Client: The target is a stress-response A/B barrel domain-containing protein from the PVC group, and the binder is a nanobody.

Target sequence: MNAKSTALAGLACLLTGCTTMRNSTTTEKPMIVHSVFFKLKHDKGSQAEAGFLAQAAELSGIPGVENFQTLKETSPKNNFDFGLSMEFADQAAYDGYNTHPDHVRFVQEVWLKEVVEFQEIDYVPIAD

Starting nanobody: QVQLQESGGGLVQAGDSLRLSCAASGRTLYLYAMGWFRQAPGKEREFVAGINLKGGSTHYADFVKGRFTISRDNVKNTVYLQMNSLKPEDTAVYYCAAQFFSASLEFAVVYFYWGQGTQVTVSS

The predicted pose of the binder on its target:
């Protein structure tokens, strides 16, 4: 579907004035984007901070996790310092991540002890 | 660390109502998503109802069918399960649980803090 909407849909849009391409529908399931923004109790630049981020990065190995990123905030818009971003094909994959032993252990043994503030937001693409 | 204590269980007749309470101590509940689970003898623990952080969104098991309502009072540090139109099939030990995230509310394994349980018995 993406290949149709990027290359060929663009050409069809130019030829037909874009009306028909705007009405295209798909039946494919949307990816779930899971984003978490957080602040750690550790001093900036400390070994403990780096250790946390290294442990968080291991979550990328959990089955169903796609496009995992460990992110550093670069703007003064809030109190968070870091983020995690990842994607799941569907709700079953997301539930599999949340219930996976490695994730459960990371939350209980690391996250709950070291994160002082966080916010999570989940998205799906808005369908055309 | 949060500690949870259920109350409000008991013996009732079919068609009656009960309100279960879950009091928290140690930390405030507004930091947690909360759930109610139940377990009948010889059966697996099953999800009943869940409520997100700050009390926004709720989720219910299909068997609830509008009979139960989960709510939270963050001032009293308490979560409630209002159970109406009770049936003998609702007989179980009911557990209150808390998780730090608001994801996957129906899965017991993501809840790290559990109460001791309160018995609900519904006679016909």
């Amino acid at each position: 579907m993406n290949a149709k909407s990027t290359a060929l849909a663009g050409l069809a849009c130019l030829l037909t004035g874009c009306t028909t391409m705007r009405n295209s529908t798909t039946t494919e399931k949307p990816m779930i984007v899971h984003s978490v923004f957080f602040k750690l109790k550790h001093d900036k630049g400390s070994q403990a901070e780096a250790g946390f981020l290294a442990q968080a990065a291991e979550l990328s190995g959990i089955p169903g996790v796609e496009n995992f990123q460990t992110l550093k905030e670069t703007s003064p818009k809030n109190n968070f310092d870091f983020g995690l971003s990842m994607e799941f094909a569907d709700q079953a994959a997301y539930d599999g991540y949340n219930t996976h032993p490695d994730h459960v252990r990371f939350v209980q043994e690391v996250w709950l002890k070291e994160v002082v503030e966080f916010q999570e937001i989940d998205y799906v693409p808005i369908a055309d | 660390q949060v500690q949870l204590q259920e109350s409000g269980g008991g013996l009732v007749q079919a068609g009656d109502s009960l309100r279960l309470s879950c009091a928290a101590s140690g930390r405030t509940l507004y930091l947690y998503a909360m759930g109610w689970f139940r377990q009948a003898p010889g059966k697996e623990r099953e999800f009943v109802a869940g409520i997100n952080l700050k009390g926004g969104s709720t989720h219910y098991a299909d068997f609830v069918k509008g009979r139960f309502t989960i709510s939270r009072d963050n001032v009293k540090n308490t979560v409630y399960l209002q159970m109406n139109s009770l049936k003998p099939e609702d007989t179980a030990v009911y557990y209150c649980a808390a998780q730090f995230f608001s994801a996957s509310l129906e899965f017991a394994v993501v809840y790290f803090y559990w109460g001791q349980g309160t018995q609900v018995t519904v006679s016909s």

How does this design sit on the target?

Consultant: Every structure and outcome here is a computational prediction, and none comes from an assay. Numbering runs sequentially along each chain, without an antibody scheme.

The nanobody engages through CDR3. Its F100 rests on target L112 and F118, while F101 nestles among target V107, W111, F118 and E120, between helix and strand. Binder S102 makes a backbone hydrogen bond to target E120, and S104 hydrogen-bonds to target D95 and N98. Binder E106 lies near the similarly charged D95. Binder F107, V109 and V110 together cover the helical target residues D95, N98 and T99, and binder F112 meets target V104, V107 and Q108.

Client: Is binding to the target diminished in the S104D variant?

Consultant: Yes, predicted binding is diminished. Serine hydrogen-bonds to target D95 and N98, whereas the aspartate variant cannot be placed reliably. A negative charge beside D95 plausibly causes repulsion. The starting design remains the incumbent, the best so far.

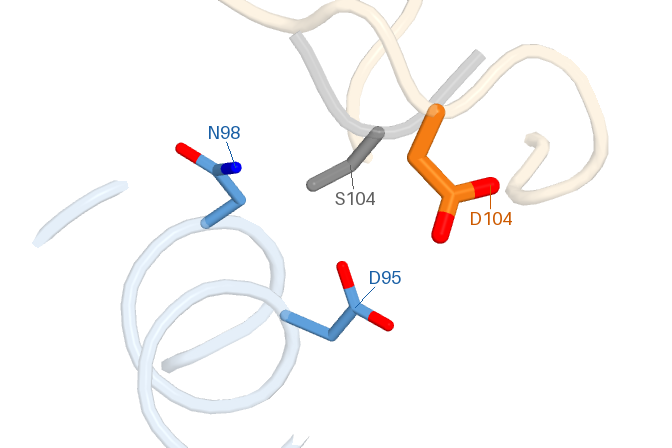
Binder S104D beside target D95 and N98, with the old side chain gray, the new one orange and target residues blue. In every panel, a dashed line is a polar contact in that particular model; the description keeps to bonds found in a majority of the models.

Client: F100V+F112Y: good idea or bad idea for binding?

Consultant: Good idea; predicted affinity rises. The smaller V100 still reaches target L112 and F118, so a ring seems unnecessary there. Binder Y112 keeps target V107 and Q108 and trades V104 for L112. The close approach of binder E106 to target D95 also disappears. Neither replacement can take the credit alone, and both enter the incumbent.

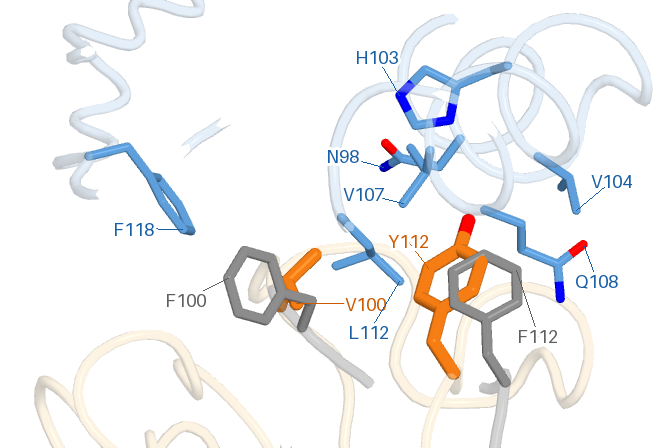
Binder F100V+F112Y, with target residues including V104, V107, Q108, L112 and F118.

Client: With L29W, does the binder become less sticky toward the target?

Consultant: No, it is predicted to become stickier. In CDR1, leucine has no consistent target contact, and tryptophan just grazes target V116 on a strand. Elsewhere, binder Y112 picks up target V104, binder A103 moves from target Y94 to N98, and binder S104 loses its hydrogen bond to N98. The graze alone explains little, so these adjustments may contribute. W29 is carried forward.

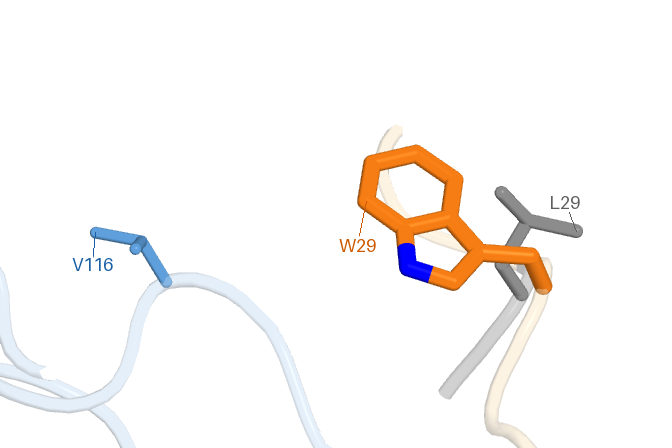
Binder L29W beside target V116.

Client: What's the likely effect of F101P+Y112F?

Consultant: A loss in binding is expected, so the incumbent stays. Of the target partners of F101, proline keeps F118 but gives up V107, W111 and E120, while F112 retains the tyrosine's partners. The nanobody shifts: its L31 and Y32 reach target F118 and L112 as its Y30 and V100 leave them, respectively, and S102 hydrogen-bonds to target N98 instead of E120. Proline, small and restrictive to the backbone, is the likelier cause, though this step does not isolate it.

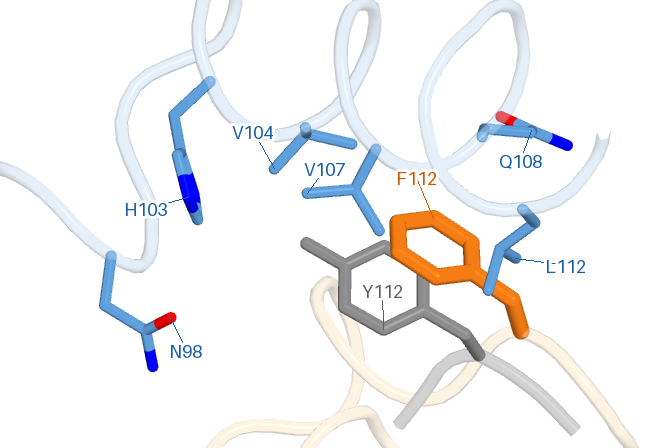
Binder Y112F, with target residues including V104, V107, Q108 and L112.

Client: If F101G were adopted, would it be worth keeping for binding purposes?

Consultant: No, predicted binding declines steeply. Glycine has no side chain to set against target V107, W111 and F118, and it only brushes E120. Binder Y30 also leaves target F118, and binder S102 loses its backbone hydrogen bond to E120. The ring probably both fills a hydrophobic hollow and steadies the loop.

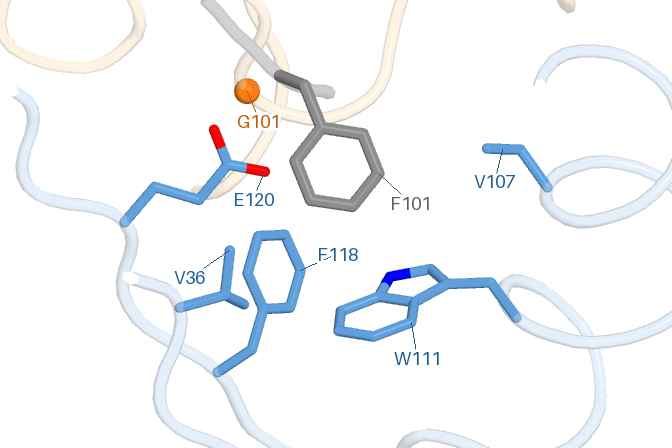
Binder F101G among target V36, V107, W111, F118 and E120.

Client: Does F101Y+Y112N compromise recognition of the target?

Consultant: Yes, modelled recognition is badly compromised. Y101 keeps target V107 but leaves W111, F118 and E120, lying instead against H103 and N98 and hydrogen-bonding to the N98 backbone. Its hydroxyl may be unwelcome in the hollow. Binder N112 holds only target L112, losing V104, V107 and Q108. Either replacement could be responsible, and neither is kept.

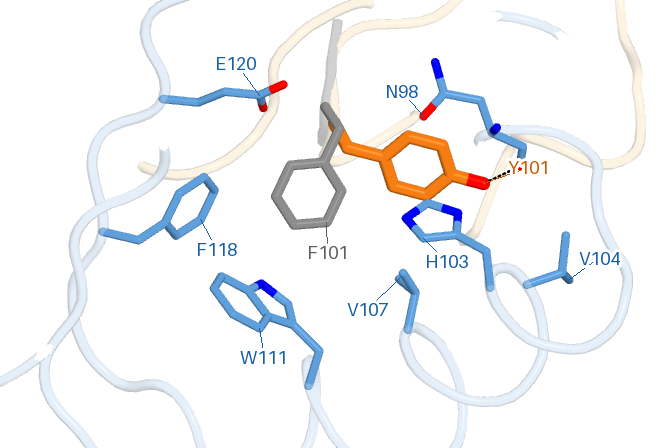
Binder F101Y, with target residues including N98, H103, V107, W111 and F118.

Client: Is binding diminished in the Y112D variant?

Consultant: Yes, greatly, according to the prediction. Tyrosine spreads across target V104, V107, Q108 and L112, and with aspartate no dependable binding arrangement emerges. A short, charged side chain presumably suits this largely nonpolar helical surface poorly.

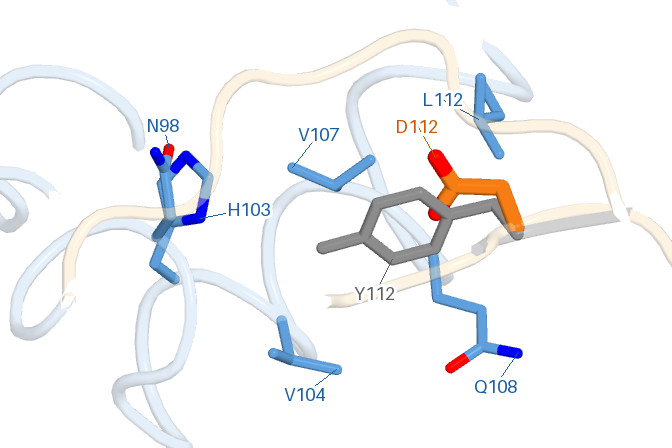
Binder Y112D overlaid on the incumbent's pose, with target residues including V104, V107, Q108 and L112.

Client: Is F101L a good idea or a bad one?

Consultant: A bad one; computed binding drops sharply. Leucine still meets target V107, W111 and F118 but misses E120, and binder Y112 slips off target V104. That is a modest change in contacts for so large a loss, which suggests that the size and flat shape of phenylalanine matter as well as its hydrophobicity.

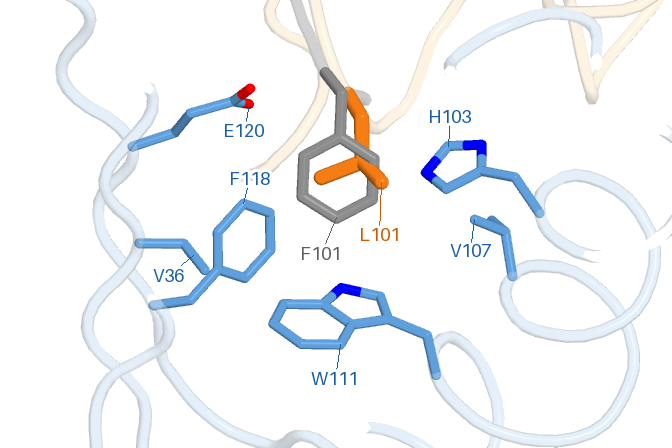
Binder F101L, with target residues including V107, W111, F118 and E120.

Client: Please tell me, does Y30T+S104I make the binder less sticky?

Consultant: Yes, less sticky in the prediction. Binder Y30 leans on target F118, while threonine finds no lasting contact. Isoleucine cannot make the hydrogen bond from S104 to target D95 and merely skims D95 and T99. Binder F107 loses D95 too. With two patches disturbed, the blame cannot be divided, and the incumbent stands.

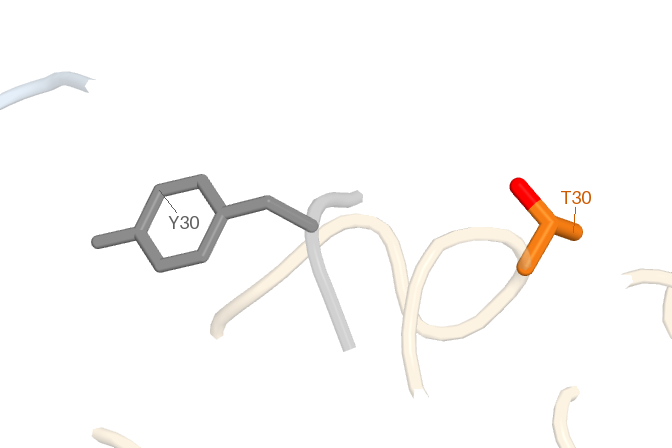
Binder Y30T, with the old binder overlaid on the new pose and no target residue near enough to draw.

Client: What effect is Y112L likely to have?

Consultant: Likely a large loss in predicted binding. Leucine keeps only target Q108 from the tyrosine's patch. Binder S102 loses its backbone hydrogen bond to target E120, and binder A103 leaves target N98. Binder W29 settles onto target V116, E117 and F118, but that does not compensate. A broad ring seems to span the helical patch better than a branched chain does.

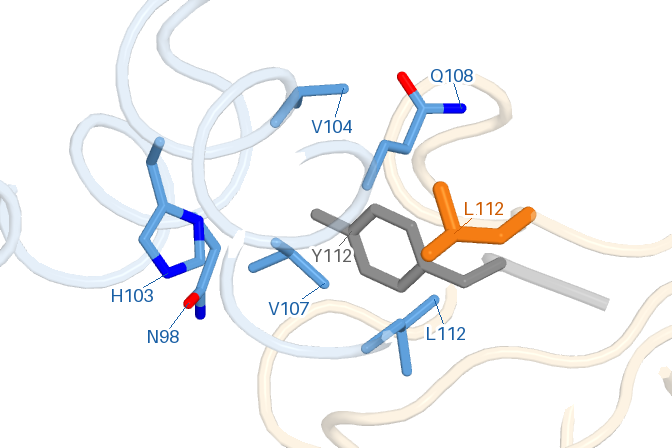
Binder Y112L, with target residues including V104, V107, Q108 and L112.

Client: Would F101S+F107I be worth keeping?

Consultant: No, binding is predicted to decline heavily. S101 touches target N98 instead of filling the hollow, and I107 keeps target T99 but loses D95. Binder Y30 comes off target F118, although binder R27 gains a hydrogen bond to the backbone of target V116. The earlier single replacements at 101 point to the missing F101 ring, but I107 may add to the loss.

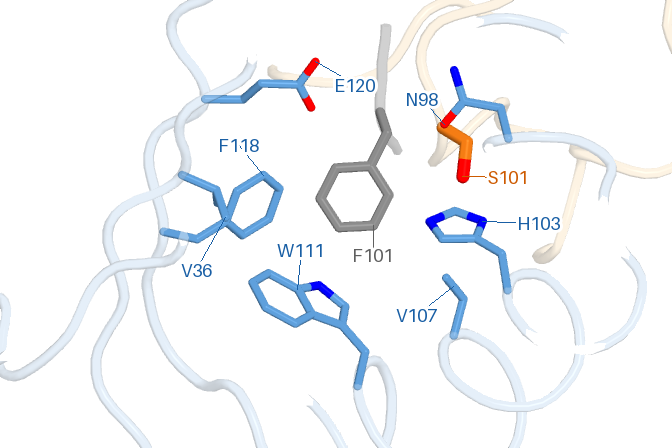
Binder F101S, with target residues including N98, V107, W111 and F118.

Client: Does Y113L compromise recognition?

Consultant: Yes, severely, as modelled. Binder Y113 has only a glancing contact with target L112, yet the leucine variant has no trustworthy placement. The contacts do not explain this; perhaps the tyrosine supports the shape of CDR3.

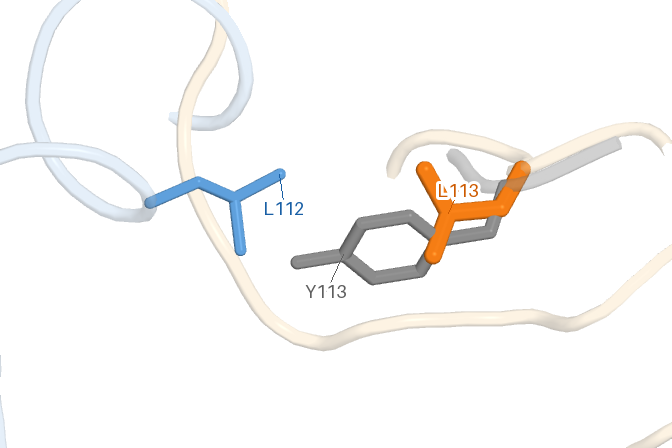
Binder Y113L overlaid on the incumbent's pose, beside target L112.

Client: And with N52K, is binding diminished?

Consultant: No, predicted binding is enhanced, and K52 joins the incumbent. Neither asparagine nor lysine at this CDR2 position touches the target consistently, so the contacts offer no reason for the gain.

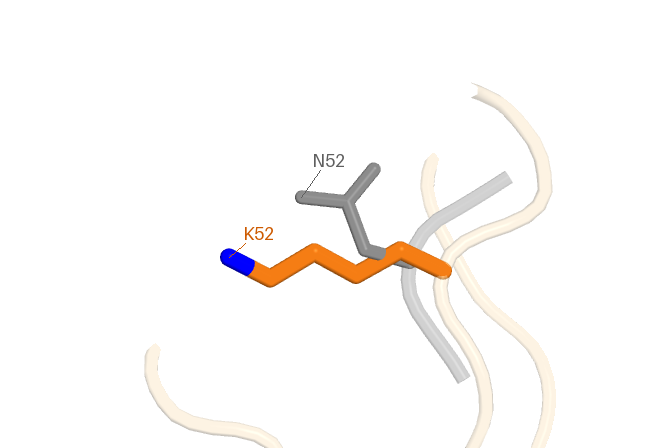
Binder N52K, with no target residue near enough to draw.

Client: How about Y30S+F107Y, good idea or bad?

Consultant: Good; computed affinity rises, and both replacements are carried forward. S30 still touches target F118, and Y107 covers target D95 and T99 as phenylalanine does. Binder W29 now lies against target E117 and F118, and binder R27 gains a hydrogen bond to the backbone of target V115. The smaller serine may let CDR1 settle closer, and tyrosine may suit its polar neighbours, but their effects are not separated.

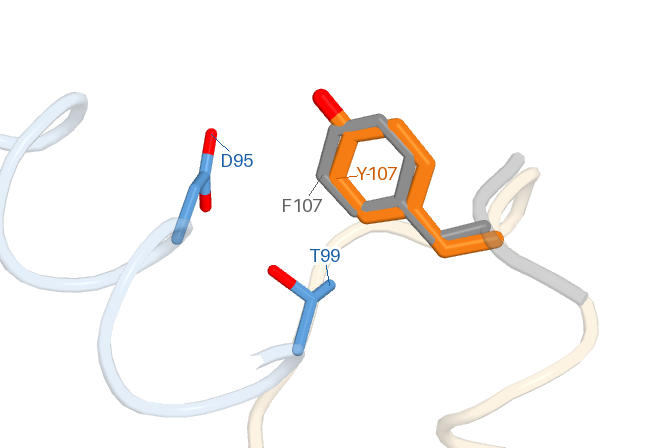
Binder F107Y beside target D95 and T99.

Client: What should I expect from V109N?

Consultant: A predicted loss in binding, which leaves the incumbent unchanged. Valine rests against target T99, whereas asparagine hydrogen-bonds to its backbone. The bond may not repay the lost packing and the cost of stripping water from an amide.

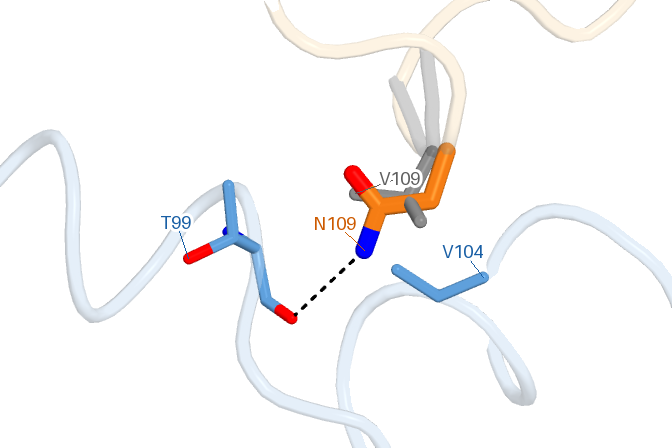
Binder V109N beside target T99 and V104.

Client: If S30E+V110R were adopted, would it be worth keeping?

Consultant: No, modelled binding falls a long way. E30 stays on target F118. R110 hydrogen-bonds to target N98, including its backbone, but loses the valine's contact with T99. Although binder S102 gains a hydrogen bond to target E120, binder R27 and S104 lose theirs to target V116 and D95, and F101 loses target V36. The bulky arginine may unsettle the fit, though the glutamate could also contribute.

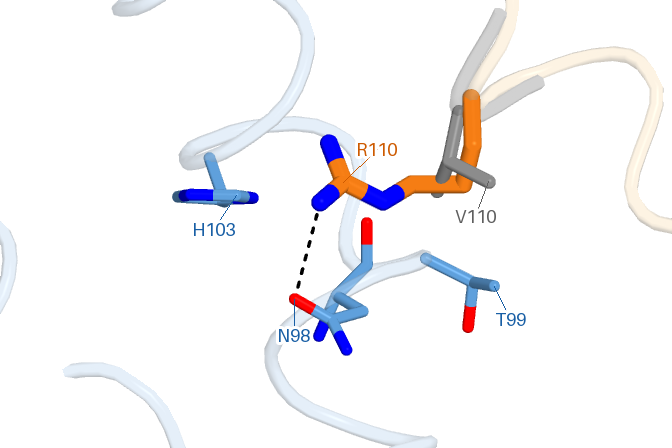
Binder V110R beside target N98, T99 and H103.

Client: Which design comes out best overall?

Consultant: The one carrying L29W+Y30S+N52K+F100V+F107Y+F112Y. It is predicted to bind far better than the start, and its interface is modelled with confidence.

Final nanobody: QVQLQESGGGLVQAGDSLRLSCAASGRTWSLYAMGWFRQAPGKEREFVAGIKLKGGSTHYADFVKGRFTISRDNVKNTVYLQMNSLKPEDTAVYYCAAQVFSASLEYAVVYYYWGQGTQVTVSS

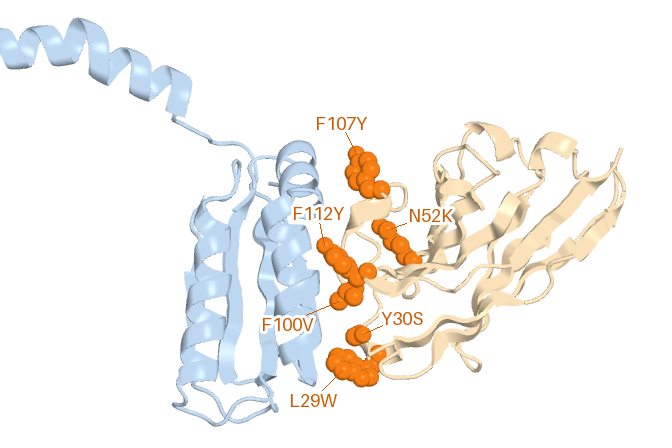
The whole final complex, with the target pale blue, the binder pale orange and side chains that differ from the start as orange spheres.

Client: So what does this target want from a binder?

Consultant: The predictions favor aromatic anchors in CDR3. One is phenylalanine at 101, set among target V36, V107, W111, F118 and E120, where even leucine falls far short. The other is a ring at 112, across target V104, V107, Q108 and L112; the best design has tyrosine, though no step isolates it against phenylalanine. Binder Y113 is also favored over leucine despite its limited contact.

Around these, they favor a small hydrogen-bond donor at 104 facing target D95, and compact valines at 109 and 110 by target T99, with the evidence for 110 coming only from a paired step. Valine at 100 and tyrosine at 107 both fit. In CDR1, R27, W29 and S30 extend the interface along target V115 to F118, while K52 in CDR2 helps for reasons unknown.

They disfavor aspartate at binder 104 or 112, removing the rings at 101, 112 or 113, and giving up packing against target T99 for a new hydrogen bond.